# Fitting a minibinder to a SpoVT-AbrB domain protein

Our target is a SpoVT-AbrB domain-containing protein from a Deltaproteobacteria bacterium.

Target sequence: MKGKDNLHRPKVFGSTTVGPRGQVVIPVNARRELGIDIGTTLLVFEALAGQGLALLKVDAIEQMMSMVSQHLNEFEKLVKDYKSPKATSGKGRAD

Starting binder: SEEENEKLIKRIRKLGLEIVKILKKKSKDPEVKKEAKAQKKALKSPSRAVIVFSFFQLLALFLGLINQ

Predicted complex (target, then binder):
């Protein structure tokens, strides 16, 4: 019942206001749901071409790198094939 | 290892830059083109984390383009 497809469901955890020293409070429901506890390190990235920030847990970046590296050959082929005219594939350059 | 990670990062950056070129030439969505330009700068970052995050965002845009 719990949806494995939650990546199609962006969630709004509320709002936060930047304080005098640039601090923000992460909403408590976000902290609970995403596992952000005292001591959690978040990396802060520019997002949306300067329209916002993304805060990501350090291990999320490592998980992204692992997933990309597992499929990197496939992604390289996808991009290469998209760039190649079908005519070059059909020229019979079979070895 | 750190050397294997550096080789992976170089491949990711190179592939990301190829995706930027494709998005700028082929996408009909001006917002996608604008985002690709911004991510080109992020791919040149000295930070491995910035490069990986940038690549992931570019990959999502590319997959959206080819699934049209």
């Amino acid at each position: 019942m719990k949806g494995k497809d939650n990546l199609h469901r962006p969630k709004v955890f509320g709002s936060t206001t930047v304080g005098p020293r640039g601090q923000v409070v992460i909403p408590v429901n976000a902290r609970r749901e995403l596992g952000i506890d005292i001591g959690t390190t978040l990396l802060v990235f520019e997002a949306l071409a300067g329209q916002g920030l993304a805060l990501l847990k350090v291990d999320a970046i490592e998980q992204m790198m692992s997933m990309v590296s597992q499929h990197l050959n496939e992604f390289e082929k996808l991009v290469k094939d998209y760039k190649s005219p079908k005519a070059t594939s059909g020229k019979g350059r079979a070895d | 290892s750190e050397e294997e990670n550096e080789k992976l990062i170089k491949r990711i950056r190179k592939l990301g830059l190829e995706i930027v070129k494709i998005l700028k030439k082929k996408s009909k969505d001006p917002e996608v083109k604008k985002e690709a330009k911004a991510q080109k700068k992020a791919l040149k970052s000295p930070s491995r984390a910035v490069i990986v995050f940038s690549f992931f965002q570019l990959l999502a845009l590319f997959l959206g383009l080819i699934n049209q």

The 68-residue binder lays its first and third helices against a largely hydrophobic, helical stretch of the target, from Ile61 to Lys83. Its third helix also reaches the target's strands, and its second touches a target loop. All structures and outcomes here come from a computer model, so real binding may differ.

Each variant is built on, and compared with, the best design so far. Residues belong to the binder unless marked as the target's.

## Alanine 49 to tryptophan, phenylalanine 55 to tyrosine

True or false: these mutations cost the binder some binding.

Result: True, predicted binding is lost. Ala49 touches target Phe45 and Ile61; tryptophan also reaches Leu43, Leu56 and others there. Tyr55 still meets target Val68. Nearby, Val52 and Phe53 each lose a contact, so bulk may be disturbing the fit.

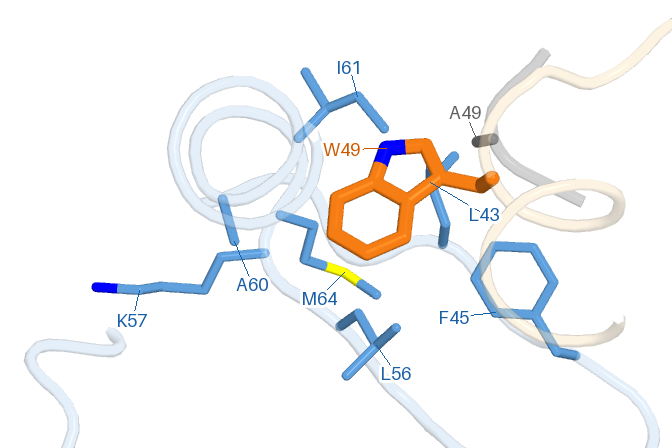
Alanine 49 to tryptophan near target Phe45 and Ile61, with the old side chain gray, the new orange and target residues blue. In every panel, a dashed line is a polar contact in that particular model; the discussion ignores those that don't recur across predictions.

## Leucine 15 to phenylalanine, glutamate 18 to glycine

Any binding penalty here?

Result: Yes, a large predicted penalty. Phe15 adds target Leu72 to leucine's contacts, but Ile12 loses that same partner and Ile19 loses target Val79. Gly18 gives up a faint contact. Crowding by the ring, or glycine loosening the first helix, could be responsible.

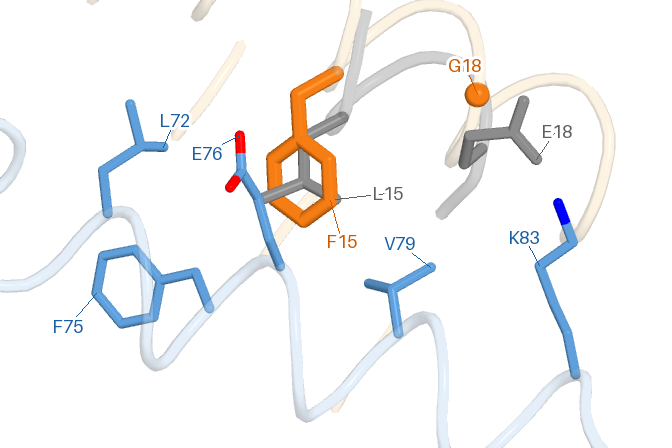
Leucine 15 to phenylalanine and glutamate 18 to glycine, near target Phe75 and Val79.

## Isoleucine 12 to methionine, leucine 17 to lysine, lysine 21 to aspartate

True or false: this trio strengthens binding.

Result: False; modelled binding is essentially unchanged. Met12 keeps target Val68 but releases Leu72. Positions 17 and 21 stay off the interface, which may explain why their charges can change.

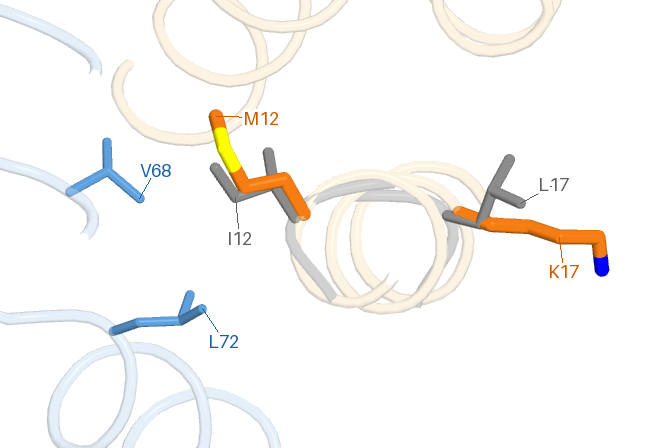
Isoleucine 12 to methionine and leucine 17 to lysine, with target Val68 and Leu72.

## Leucine 15 to threonine, glutamate 35 to isoleucine

Would these be a gain or a loss?

Result: Neither, by prediction. The smaller Thr15 loses target Phe75 but retains Glu76 and Val79. Ile35 rests on target Leu48, which glutamate only grazes, so the effects may offset.

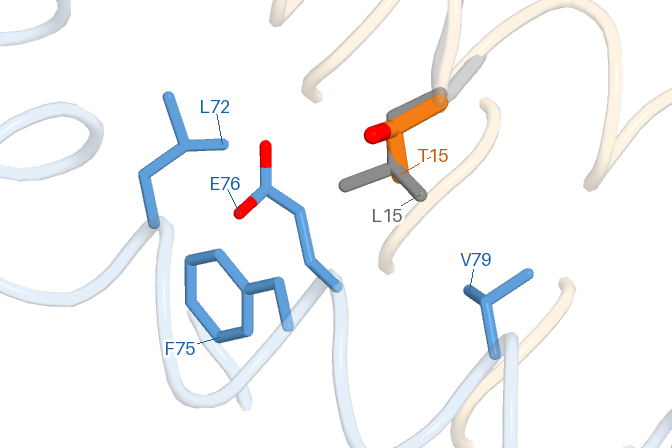
Leucine 15 to threonine, near target Phe75, Glu76 and Val79.

## Isoleucine 19 to leucine, phenylalanine 62 to tyrosine

True or false: this variant binds less tightly than the best design so far.

Result: True, it is predicted to bind less tightly. Leu19 still touches target Val79. Tyr62 keeps phenylalanine's partners and hydrogen-bonds to target Leu78's backbone, while Ile66 loses that leucine. A polar group may suit this greasy patch poorly.

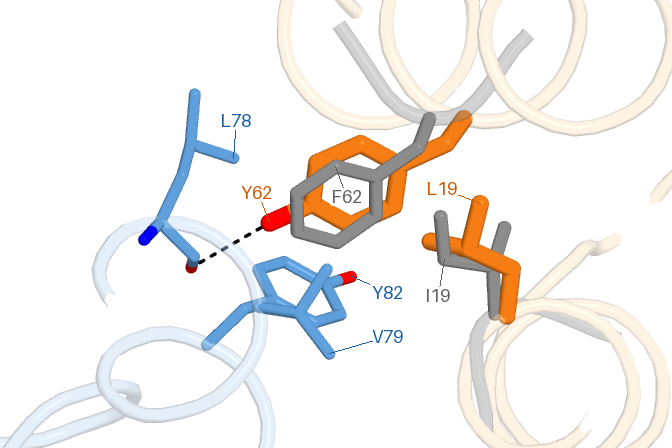
Phenylalanine 62 to tyrosine and isoleucine 19 to leucine, near target Leu78, Val79 and Tyr82.

## Lysine 24 to isoleucine, glycine 64 to proline

True or false: this pair costs some binding.

Result: False; computed binding is retained. Neither position holds the target before or after. Phe62 slips off target Leu78 without evident cost.

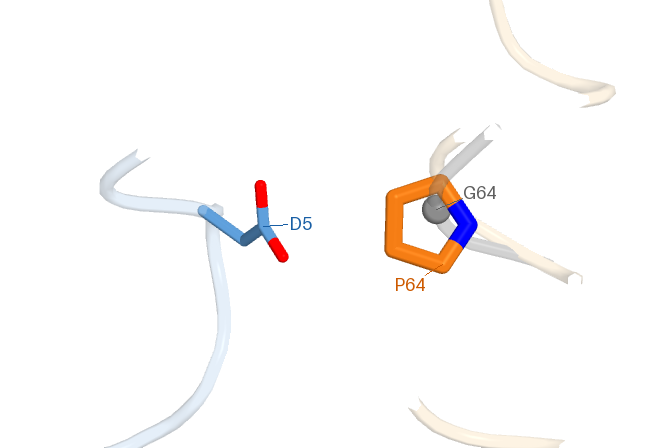
Glycine 64 to proline, with target Asp5.

## Phenylalanine 55 to tryptophan, phenylalanine 56 to methionine

Is there a binding penalty?

Result: Yes, the model predicts one. Trp55 keeps target Val68 and adds Phe75, while Met56 preserves contact with target Met64 and Met67. These contacts don't explain the loss.

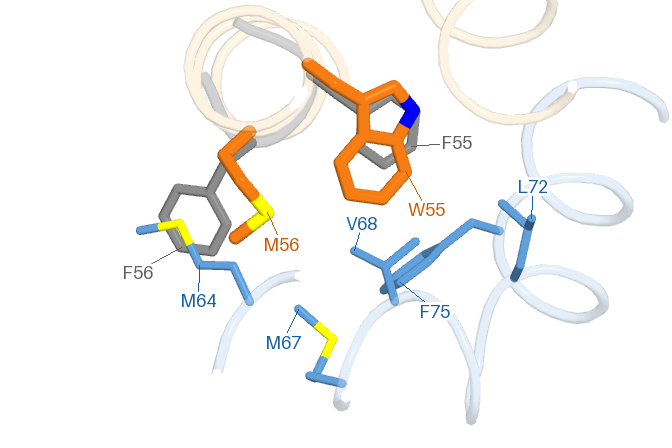
Phenylalanine 55 to tryptophan and phenylalanine 56 to methionine, near target Met64, Val68 and Phe75.

## Asparagine 5 to methionine, isoleucine 66 to phenylalanine

True or false: these mutations strengthen binding.

Result: False; expected binding stays about level. Met5 touches target Met65 as asparagine does. Phe66 keeps target Tyr82 but loses Leu78. Neither larger side chain finds a new partner.

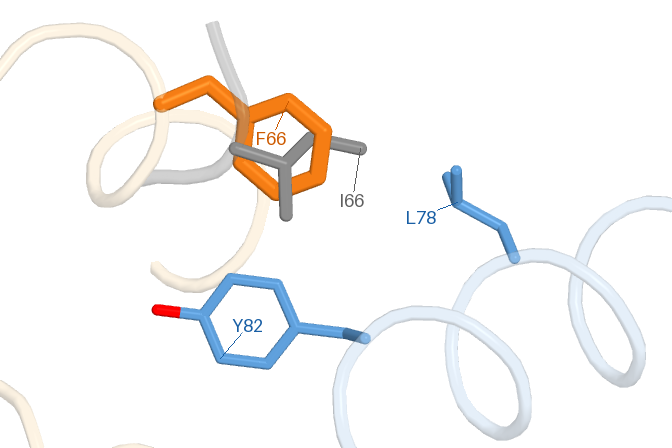
Isoleucine 66 to phenylalanine, near target Leu78 and Tyr82.

## Isoleucine 12 to valine, lysine 26 to arginine

A gain or a loss for binding?

Result: Neither is predicted. Both swaps conserve chemistry and partners: Val12 stays on target Val68 and Leu72, and Arg26 on target Tyr82.

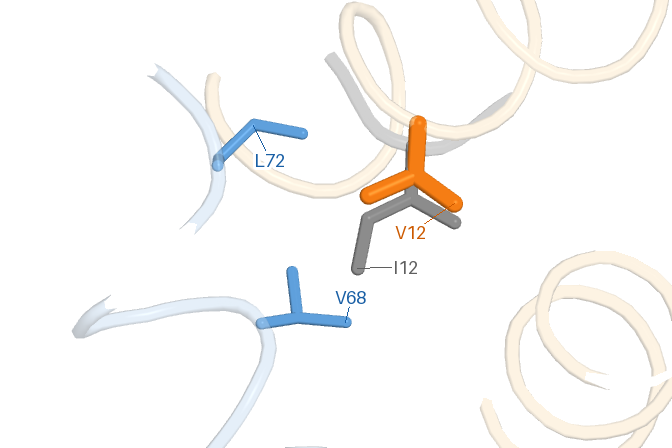
Isoleucine 12 to valine, near target Val68 and Leu72.

## Glutamate 35 to serine, alanine 38 to isoleucine

True or false: this variant binds less tightly.

Result: False; modelled binding is roughly equal. On the second helix, Ser35 only brushes the target loop, much like glutamate. Ile38 meets just target Ala49, as alanine does.

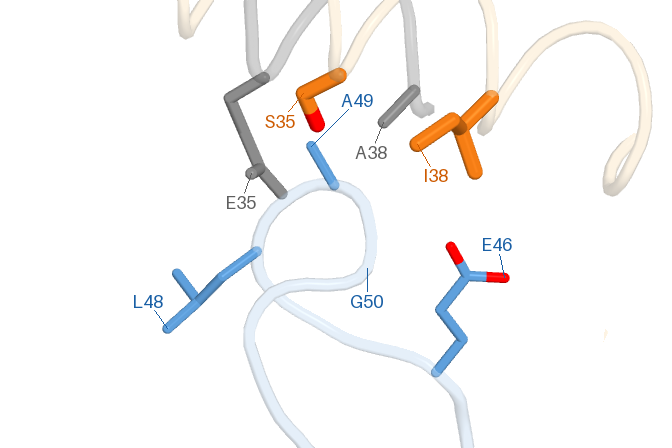
Alanine 38 to isoleucine and glutamate 35 to serine, near target Leu48 and Ala49.

## Glutamate 18 to tyrosine, phenylalanine 56 to tyrosine, leucine 65 to valine

True or false: these three cost some binding.

Result: False; predicted binding holds. Tyr18 settles against target Val79 and Lys83, and Tyr56 stays on target Met64 and Met67. Val65 loses a faint touch on target Tyr82. The starting design remains the best so far.

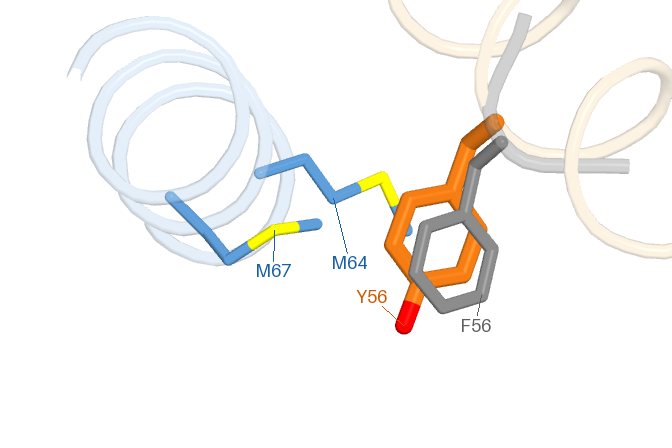
Phenylalanine 56 to tyrosine, near target Met64 and Met67.

## Glutamate 31 to methionine, phenylalanine 56 to methionine

Any penalty from the two methionines?

Result: None; the model gives a bonus, and both are carried forward. Position 31 has no steady contact either way. Met56 keeps target Met64 and Met67, perhaps fitting them more flexibly than a ring. Since Met56 also appears in the weaker Trp55 variant, tryptophan becomes the likelier culprit there.

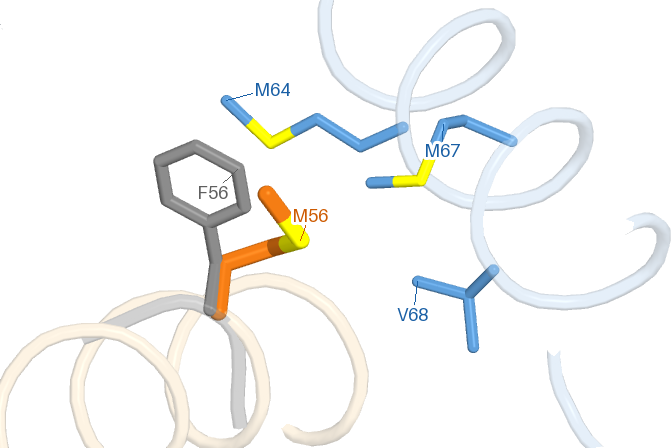
Phenylalanine 56 to methionine, near target Met64, Met67 and Val68.

## Isoleucine 12 to methionine, proline 30 to lysine, glutamate 35 to isoleucine

True or false: this combination strengthens binding.

Result: True, predicted binding improves, and all three are kept. Met12 again holds only target Val68. Glu35 by now touches target Leu48 and hydrogen-bonds to target Ala49's backbone; isoleucine retains just the leucine. Position 30 stays off the target. Met12 and Ile35 each appear in earlier neutral variants, so Lys30 or the combination may matter, but the contacts don't show how.

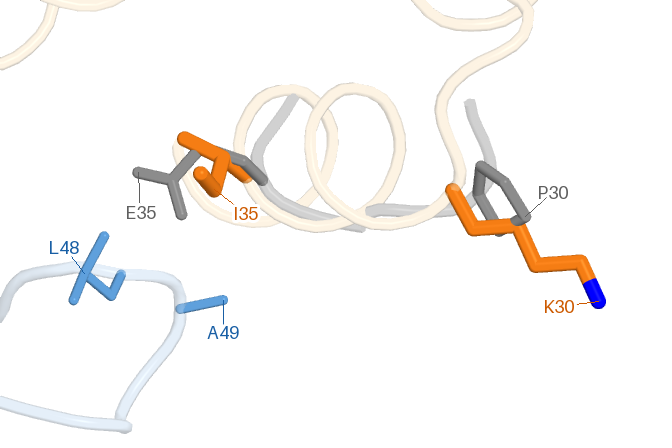
Glutamate 35 to isoleucine and proline 30 to lysine, with target Leu48 and Ala49.

## Arginine 11 to leucine, phenylalanine 62 to leucine, isoleucine 66 to phenylalanine

Would this be a gain or a loss?

Result: A large predicted loss. Leu11 forfeits arginine's salt bridge to target Glu76 and hydrogen bond to Asn73, and Leu62 loses target Val79. Phe66 adds a backbone hydrogen bond to target Tyr82. Its earlier tolerance points suspicion toward positions 11 and 62.

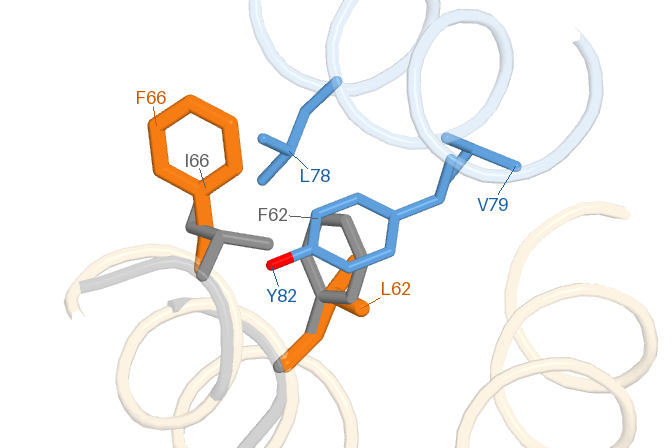
Phenylalanine 62 to leucine and isoleucine 66 to phenylalanine, near target Leu78, Val79 and Tyr82.

## Arginine 11 to tyrosine, isoleucine 22 to leucine, phenylalanine 62 to histidine

True or false: this variant binds less tightly than the best design so far.

Result: True, far less tightly in the model. Tyr11 hydrogen-bonds to target Leu72's backbone but cannot form the salt bridge. Leu22 loses target Tyr82. His62 keeps its partners and, like tyrosine, bonds to target Leu78's backbone. Lost charge pairing and added polarity are plausible causes, though neither is isolated.

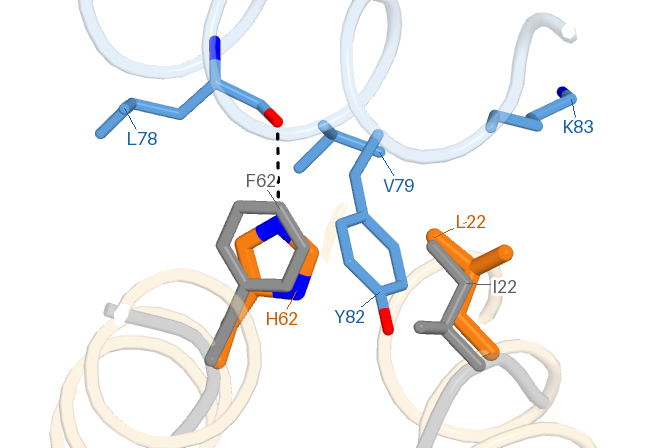
Phenylalanine 62 to histidine and isoleucine 22 to leucine, near target Leu78, Tyr82 and Lys83.

## Glutamine 39 to asparagine, glutamine 57 to glutamate

True or false: these mutations cost some binding.

Result: False; predicted binding rises, and both are kept. Position 39 stays clear of the target. Unlike glutamine, Glu57 hydrogen-bonds to target Leu48's backbone, while Met31 gains target Gln51 and Phe53 gains target Ala47. The pair may seat the binder better against this loop.

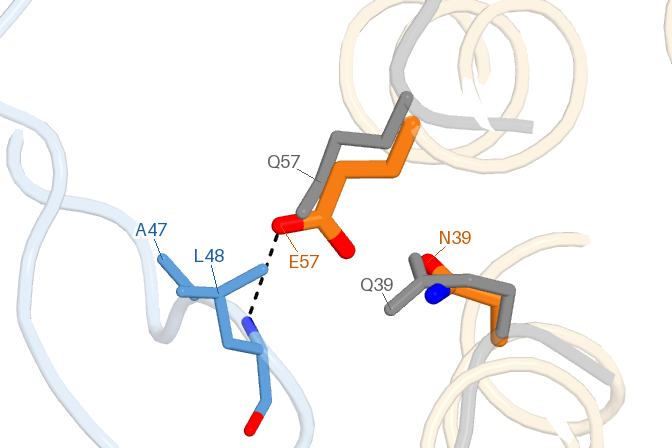
Glutamine 57 to glutamate and glutamine 39 to asparagine, with target Ala47 and Leu48.

## What this target wants

The variant with Asn39 and Glu57 is the best overall, also carrying Met12, Lys30, Met31, Ile35 and Met56. Its interface is confidently modelled, and its predicted binding is far better than the start's.

Final binder: SEEENEKLIKRMRKLGLEIVKILKKKSKDKMVKKIAKANKKALKSPSRAVIVFSFMELLALFLGLINQ

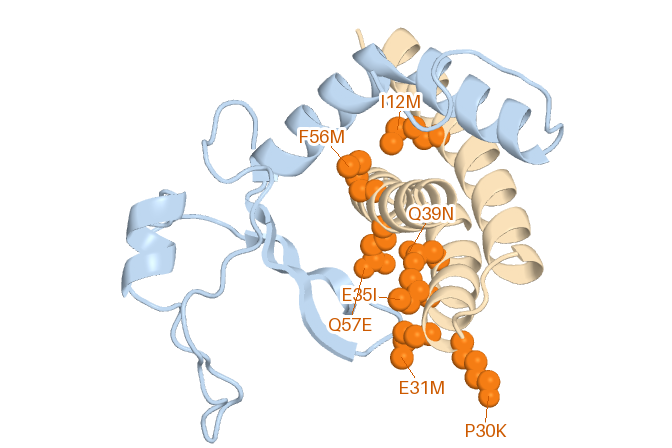
The final complex, target pale blue and binder pale orange, with side chains changed from the start as orange spheres.

Because mutations come in groups, lessons about single positions are inferences. The predictions favor a hydrophobic face along the target's helical stretch: an aliphatic residue at 12, Leu15, Ile19, Ile22, Phe55, Met56 and Phe62. They favor small Ala49 beside Phe53 at the target's strands, and Ile35 at its loop. Polar anchors complete the fit, with Arg11 pairing with target Glu76 and Glu57 bonding to the loop's backbone.

They argue against larger rings at 15, 49 and 55, glycine at 18, and replacing Arg11 or Phe62. On this target, extra contacts or a new hydrogen bond do not by themselves guarantee better predicted binding.